# Interface mutations in a minibinder against a CinA domain protein

The target was a bacterial CinA C-terminal domain-containing protein. Its site comprised an exposed β-strand, the loop following it and a largely hydrophobic surface on the neighbouring helices.

Target sequence: MIEISHKLVNALKERNLTLSTAESITGGLVAKLITDIPGSSKVYLGGIVAYSPKAKIEILKIDRKIVEMLGTVDPLVAELMSTNVRNLFKSDIGLSTTGIAGPDPIEGKPGNFSKQQKLCL

Starting sequence of the 71-residue binder: RYRATIRYGGFIVPVNVNFRPGAASVEDKREIARILFTLTTDVVAAMPDEAAEEAGVDAGPLDVEIEFNDN

Structure prediction before any mutation:
């Protein structure tokens, strides 16, 4: 892990590129591995841990309908997270991670999990 | 547009790397995206897997699908 983080920081420095991150399920660990590298502040501008759908909608400005219709694991949501965090920090590169844990939905009675109940929370 | 989907244990993690228009050559974009996908894969592989932890077993195989869509 630390070797790949050094490689990232060096590659960004050599090319004069800046990076920002939008993380969900990874909880900020990507950002931590980057900031552990001395000199990373020259290339890493920061990140948002958008752990909830509300944070994706309100902080990262992703359209509520998109998040509600497609769910947080949809490739379009991941794309918008990376685009919007790049714009928020004015970096050259945006990286996003989102996702879901587990093969099963939340146990209990059926709710309003109409279409992606296995993949969305 | 550069994307990956990482599957490890019970996790499904879509990853996207987005470049500002004109930020870098195609060669540089691909190299940086691959480094970022490798870093993120290492992060996902280090995350706790609640289902595997409950069963007392390893998380199972790591699967990464990568798509490079150059502009």
């Amino acid at each position: 892990m630390i070797e790949i983080s050094h490689k990232l920081v060096n590659a960004l420095k050599e090319r004069n590129l800046t990076l920002s991150t939008a993380e969900s399920i990874t909880g900020g660990l990507v950002a931590k591995l980057i900031t552990d590298i001395p000199g990373s502040s020259k290339v890493y501008l920061g990140g948002i841990v958008a752990y909830s759908p509300k944070a994706k909608i309100e902080i990262l400005k992703i359209d509520r309908k998109i998040v509600e219709m497609l769910g947080t694991v949809d490739p379009l949501v991941a794309e918008l997270m990376s685009t919007n965090v790049r714009n928020l920090f004015k970096s050259d590169i945006g990286l996003s991670t989102t996702g879901i844990a587990g093969p099963d939905p939340i146990e209990g009675k059926p709710g309003n999990f109409s279409k992606q109940q296995k993949l969305c929370l | 547009r550069y994307r990956a989907t990482i599957r490890y244990g019970g996790f499904i993690v879509p990853v996207n790397v987005n470049f500002r228009p004109g930020a870098a050559s195609v060669e540089d974009k691909r190299e940086i995206a691959r480094i970022l996908f490798t870093l993120t894969t290492d992060v996902v592989a280090a995350m706790p897997d609640e289902a595997a932890e409950e069963a007392g077993v390893d998380a199972g195989p790591l699967d990464v699908e990568i798509e490079f869509n150059d502009n």

All structures and binding effects described here were computed, and none was measured. In the starting model, the binder's second strand paired with the target's strand, while its first helix lay across the hydrophobic surface. Each candidate added mutations to the running best, initially the starting design.

## The helix face and its rim

The Ile12Val, Leu36Lys and Met47Lys candidate looked, in prediction, like a far worse binder than the running best. Its placement on the target was unreliable, leaving its contacts unknown. Binder Leu36 had rested against target Leu8, Leu19 and Leu95, and binder Met47 against target Ile25 and Thr26, so the lysines plausibly brought charge into poorly solvated surroundings.

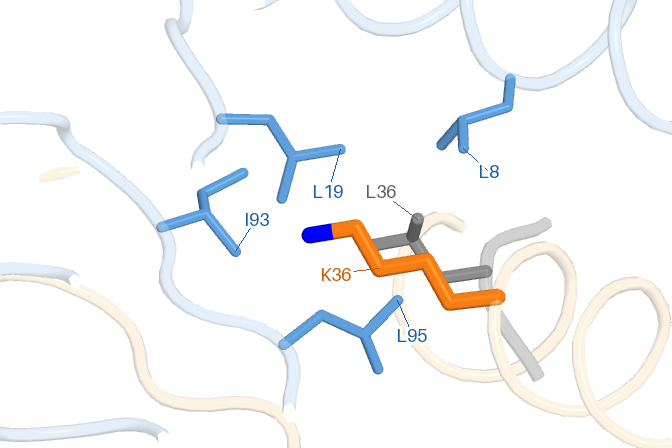
Leu36Lys near target Leu8, Leu19, Ile93 and Leu95, with the old side chain gray, the new one orange and target residues blue. Only one of the repeated predictions is pictured each time, with dashes for its possible hydrogen bonds; the text follows the consensus of the predictions, so the two can differ.

With Phe11Tyr, Arg20Tyr and Glu31Asp in place, the binder was predicted to match the running best. Tyrosine 20 of the binder lost the salt bridge to target Asp92 but kept the backbone hydrogen bond, while binder Asp31 gained a salt bridge to target Arg15, perhaps in compensation. Contacts at position 11 were unchanged.

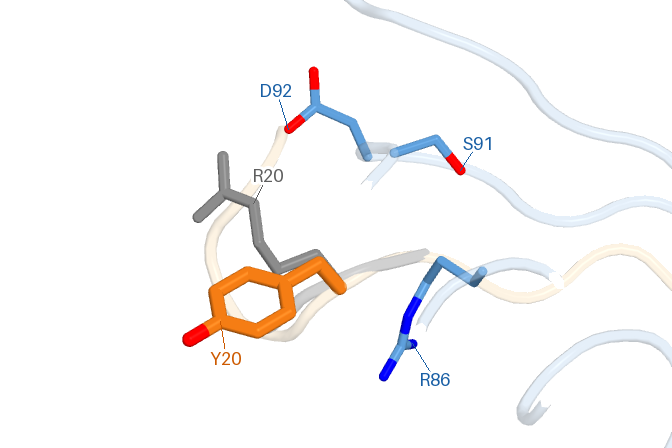
Arg20Tyr beside target Arg86, Ser91 and Asp92.

Arg1Val, Ala23Val and Ile32Thr on the binder left predicted binding flat against the running best. Binder Arg3 took over the salt bridge to target Glu79. The smaller binder Thr32 only grazed target Leu12, Arg15 and Ile93, a loss possibly offset by binder Val23 settling against target Leu17 and Asp92.

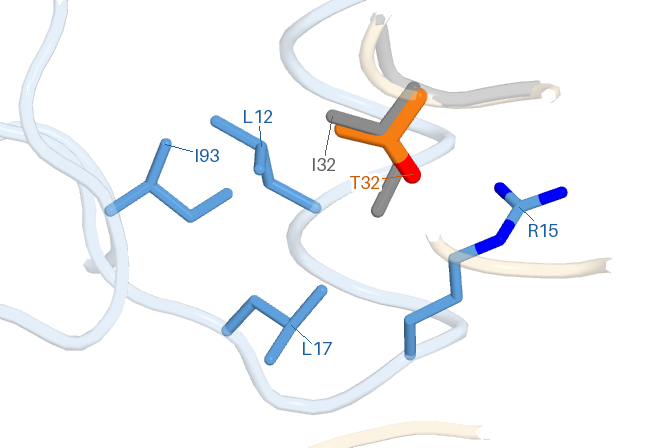
Ile32Thr near target Leu12, Arg15, Leu17 and Ile93.

## The paired strand and adjoining helix

The binder with Arg1Leu, Val17Ile and Asp28Gln matched the running best in predicted binding. Its Ile17 reached target Leu95 more fully, while positions 1 and 28 lost their salt bridges to target Glu79 and Arg15. These ion pairs appeared dispensable, as is common where water competes for the charges.

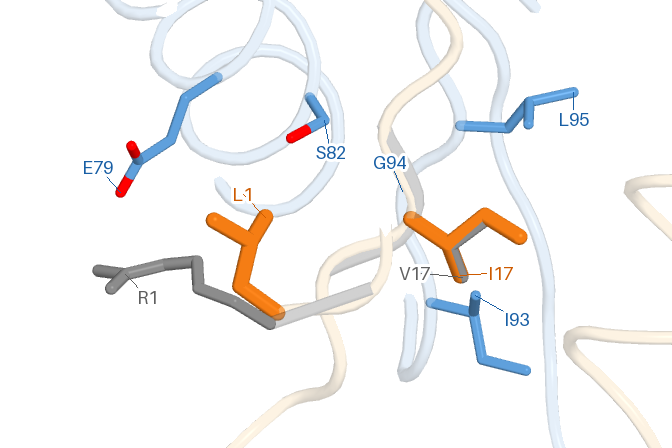
Val17Ile and Arg1Leu with target Glu79, Ile93 and Leu95.

The Asn18Leu, Phe19Arg and Asp28Glu candidate was modelled as a much weaker binder than the running best. The binder shifted, losing the hydrogen bonds from position 18 to target Thr83, Arg86 and Gly94, the packing of position 19 against target Ile93, and the salt bridge to target Arg15. Because that bridge had been expendable earlier, the strand mutations were the likelier cause.

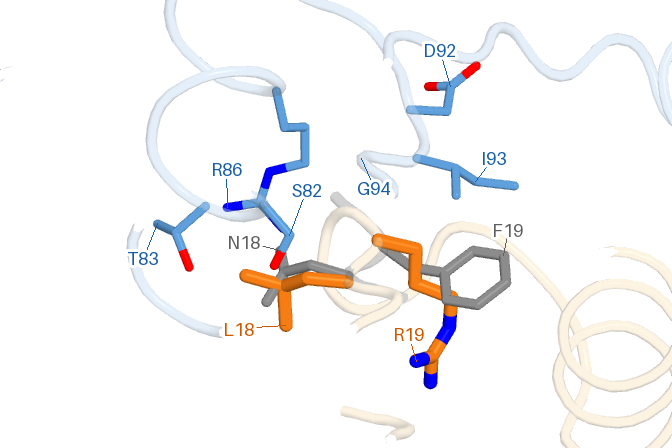
Asn18Leu and Phe19Arg with target Thr83, Arg86, Ile93 and Gly94.

With Ile12Pro, Pro14Leu and Asn18Phe in place, the binder appeared to equal the running best in computed affinity. Proline, lacking an amide hydrogen, gave up the backbone bond to target Ile100, whereas binder Leu14 added contacts with target Asp74, Pro75 and Ala78. Binder Phe18 lost the polar side-chain bonds but stayed paired with target Gly94, suggesting that the backbone mattered more there.

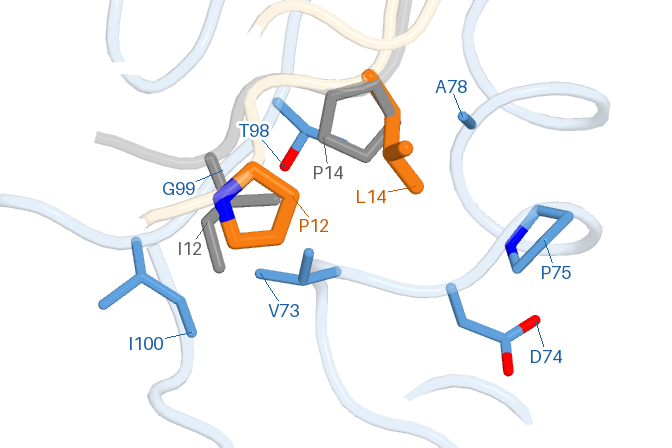
Pro14Leu and Ile12Pro with target Val73, Pro75, Thr98 and Ile100.

Asn18Asp, Thr38Arg and Leu39Phe kept predicted binding level with the running best. Binder Asp18 formed a salt bridge with target Arg86, and binder Arg38 still touched target Ile4. Binder Phe39 extended to target Ser5, Leu8 and Val30, but packing losses at binder positions 15, 32 and 35 may have cancelled any gain.

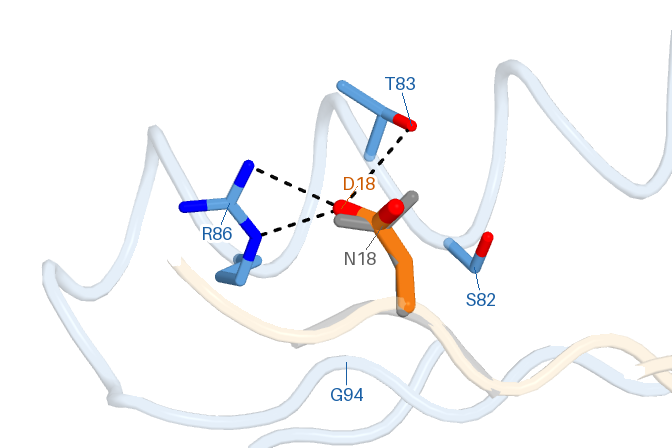
Asn18Asp beside target Ser82, Thr83, Arg86 and Gly94.

The binder with Arg3Leu, Leu36Lys and Asp42Glu was predicted to underperform the running best by a wide margin. Its Leu3 met target Pro75, and its Glu42 hydrogen-bonded to target Met1. Binder Lys36 lost target Leu95 and lay among target Leu8, Leu19 and Ile93. This second poor result with lysine pointed to the cost of burying an unpaired charge, although neither candidate isolated it.

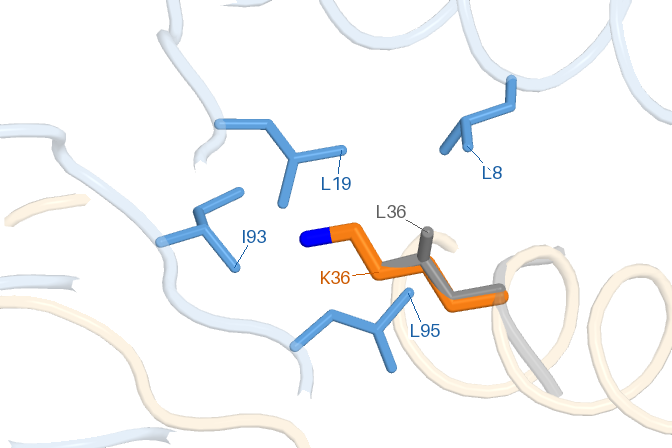
Leu36Lys among target Leu8, Leu19, Ile93 and Leu95.

The Gly10Ala, Asn16Val and Ile32Gln candidate looked neither better nor worse than the running best in prediction. Binder Ala10 and Val16 preserved the backbone bonds to target Gly102 and Ser96, respectively, and valine generally suits a strand. Binder Gln32, like threonine before it, made only glancing contacts.

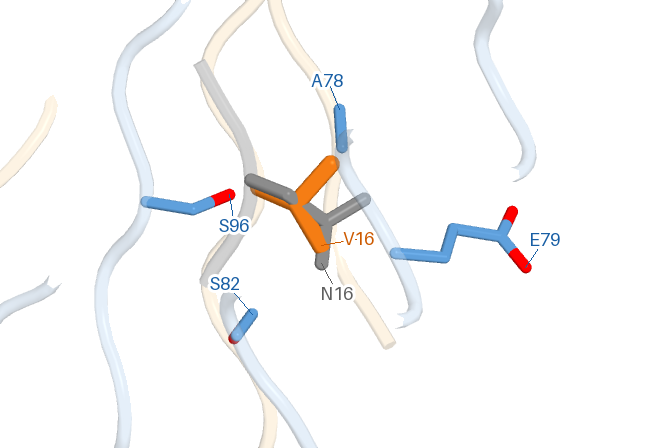
Asn16Val beside target Ala78, Glu79, Ser82 and Ser96.

With Phe19Asn, Glu31Asp and Leu36Phe in place, the binder was expected to fall far short of the running best. Its Asp31 again paired with target Arg15, but its Asn19 lost target Ile93, and its Phe36 retained target Leu95 while losing target Leu8 and Leu19. Either lost hydrophobic cover at position 19 or a poorly fitting ring at 36 could have been responsible.

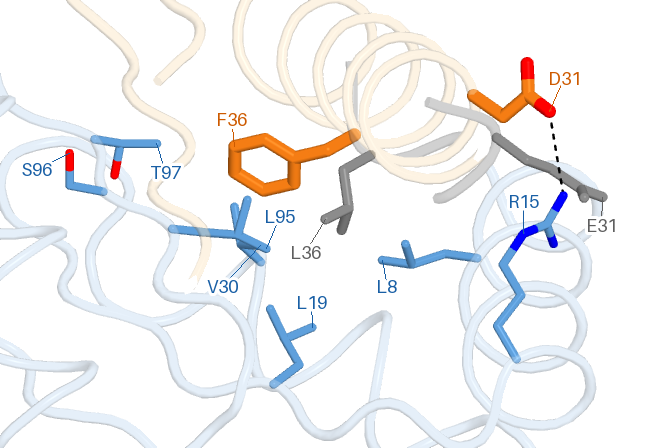
Leu36Phe and Glu31Asp with target Leu8, Arg15, Leu19 and Leu95.

## The surface around target Ile25

Phe11Trp, Val13His and Ile66Arg raised predicted binding above the running best, and all were carried forward. The larger ring of binder Trp11 kept target Ile25 and Ala101 and added target Gly99, Ile100 and Leu119. Binder His13 hydrogen-bonded to the backbone of target Thr98, although binder Pro14 and Val15 lost packing. Binder Arg66 made no lasting contact, so the gain probably arose on the paired strand.

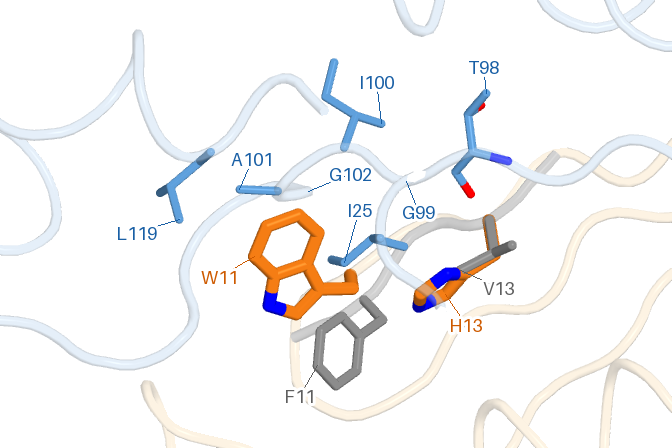
Phe11Trp and Val13His with target Ile25, Thr98, Ala101 and Leu119.

The binder with His13Val, Thr40Ser and Pro48Ala was predicted to outbind the running best by a large margin, and replaced it. The restored valine kept target Ile25 without histidine's hydrogen bond, and binder Pro14 regained target Val73 and Thr98, suggesting that a compact residue seated the strand better. Binder Ser40 touched target Thr97 more lightly than threonine had, and binder Ala48 made no stable contact. The individual contributions remained unresolved.

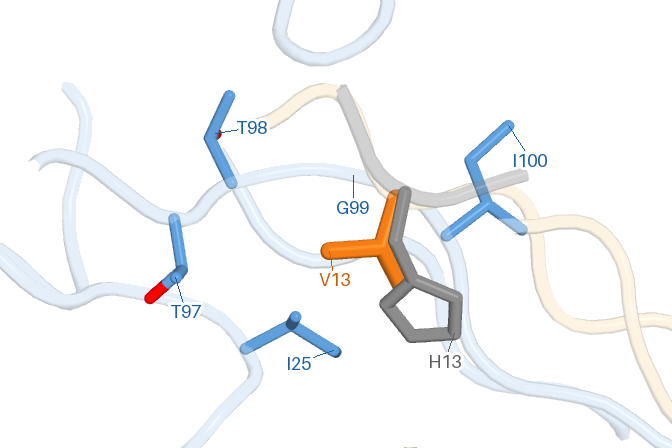
His13Val beside target Ile25, Thr97, Thr98 and Ile100.

## The target's first helix and the strand flanks

The Ile32Asn, Leu39Arg and Ser40Ala candidate looked far weaker than the running best in the model. Binder Asn32 hydrogen-bonded to target Arg15 but lost its hydrophobic partners, and binder Ala40 met target Leu95. Binder Arg39 left target Leu33 and Ile34 for target Lys7 and Leu8. Since position 32 had tolerated polar residues, the charge at 39 was the likeliest cause.

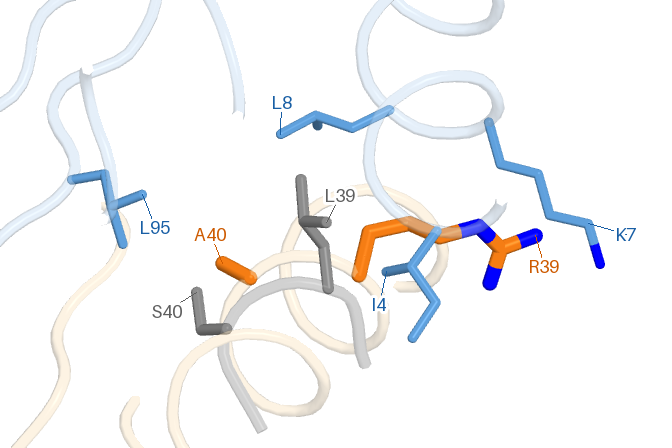
Leu39Arg and Ser40Ala with target Ile4, Lys7, Leu8 and Leu95, the old binder superimposed on the new pose.

With Trp11Arg, Pro14Leu and Val43Ile in place, the binder appeared to match the running best in predicted affinity. Its Arg11 kept only target Ala101, while its Leu14 again reached target Asp74, Pro75 and Ala78, and its Ile43 added target Leu33. Either this packing compensated for the missing ring, or tryptophan contributed little.

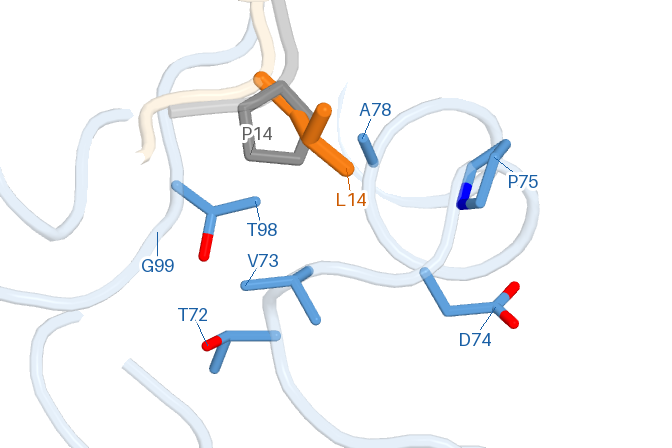
Pro14Leu near target Val73, Asp74, Pro75 and Ala78.

Gly10Gln, Ile35Met and Ala51Val lowered predicted binding relative to the running best. Binder Gln10 made a backbone bond to target Gly102, and binder Met35 added target Ala11. However, binder Trp11 and Val57 lost their packing against target Gly102 and Pro103, respectively, and position 51 no longer brushed that loop. Poorer seating there was a possible explanation, but the contacts singled out no mutation.

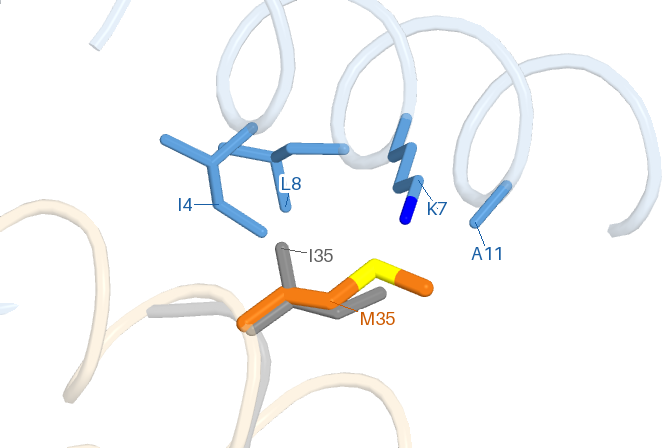
Ile35Met beside target Ile4, Lys7, Leu8 and Ala11.

The binder with Asn16Arg, Asp28Glu and Ala55Val was computed to match the running best. Its Arg16 exchanged a hydrogen bond to target Ser82 for a salt bridge to target Glu79, an apparently even trade that preserved backbone pairing. Binder Glu28 maintained the bridge to target Arg15, and position 55 still only skimmed target Pro103.

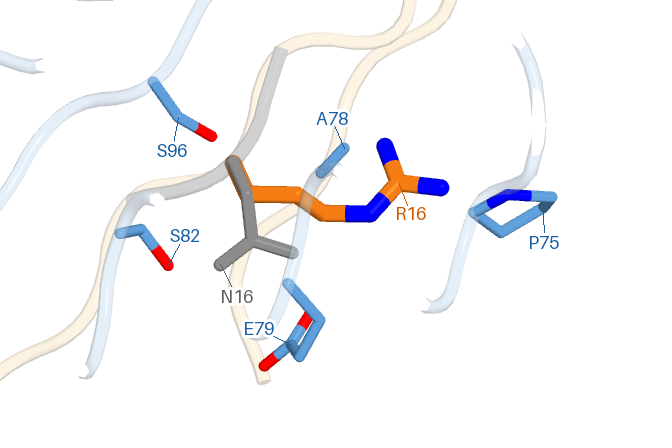
Asn16Arg near target Ala78, Glu79, Ser82 and Ser96.

The Val15Leu, Ile35Ala and Thr38Asp candidate was predicted to bind neither better nor worse than the running best. Binder Leu15 and Asp38 retained target Thr97 and Ile4, respectively. Binder Ala35 kept target Leu8 but lost target Ile4 and Lys7, suggesting that bulk was unnecessary there, although a new salt bridge from binder Glu31 to target Arg15 may have compensated.

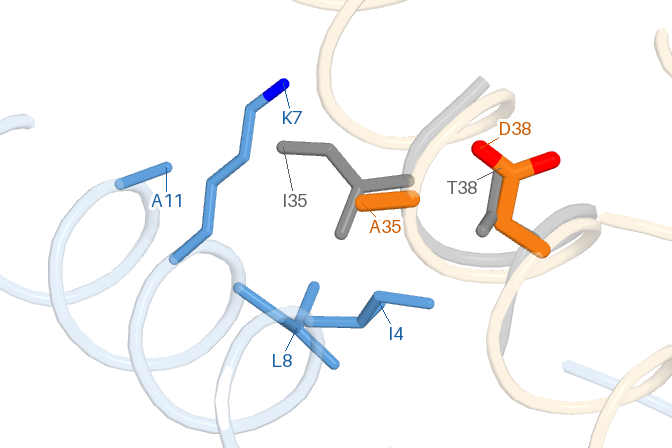
Ile35Ala and Thr38Asp with target Ile4, Lys7, Leu8 and Ala11.

## The whole interface

The best design overall carried Phe11Trp, Thr40Ser, Pro48Ala and Ile66Arg, with position 13 back at valine. It was predicted to bind far better than the starting design, and its interface was modelled with confidence.

Final sequence: RYRATIRYGGWIVPVNVNFRPGAASVEDKREIARILFTLSTDVVAAMADEAAEEAGVDAGPLDVEREFNDN

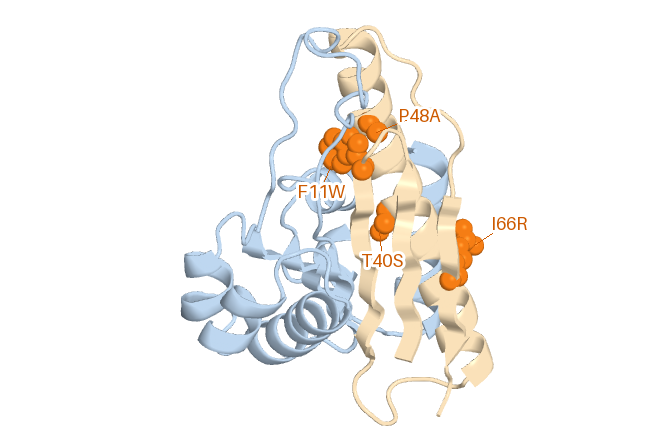
The final complex, with the target pale blue, the binder pale orange and side chains that differ from the start as orange spheres.

The predictions favored a binder strand paired through the backbone of positions 14, 16, 18 and 20 with target Thr98, Ser96, Gly94 and Asp92. Side chains at these positions could vary while that pairing held. Near target Ile25, the best combination had tryptophan at binder position 11 and valine at 13, accompanied by serine at 40 and alanine at 48, although none was tested alone.

The predictions also favored hydrophobic binder anchors: phenylalanine at 19 against target Ile93, leucine at 36 against target Leu8, Leu19 and Leu95, and leucine or phenylalanine at 39 against target Leu33 and Ile34. Peripheral salt bridges and binder positions 32 and 38 were more forgiving. The changes to avoid were polar or charged residues at the anchors, since every large predicted loss included one at position 19, 36 or 39.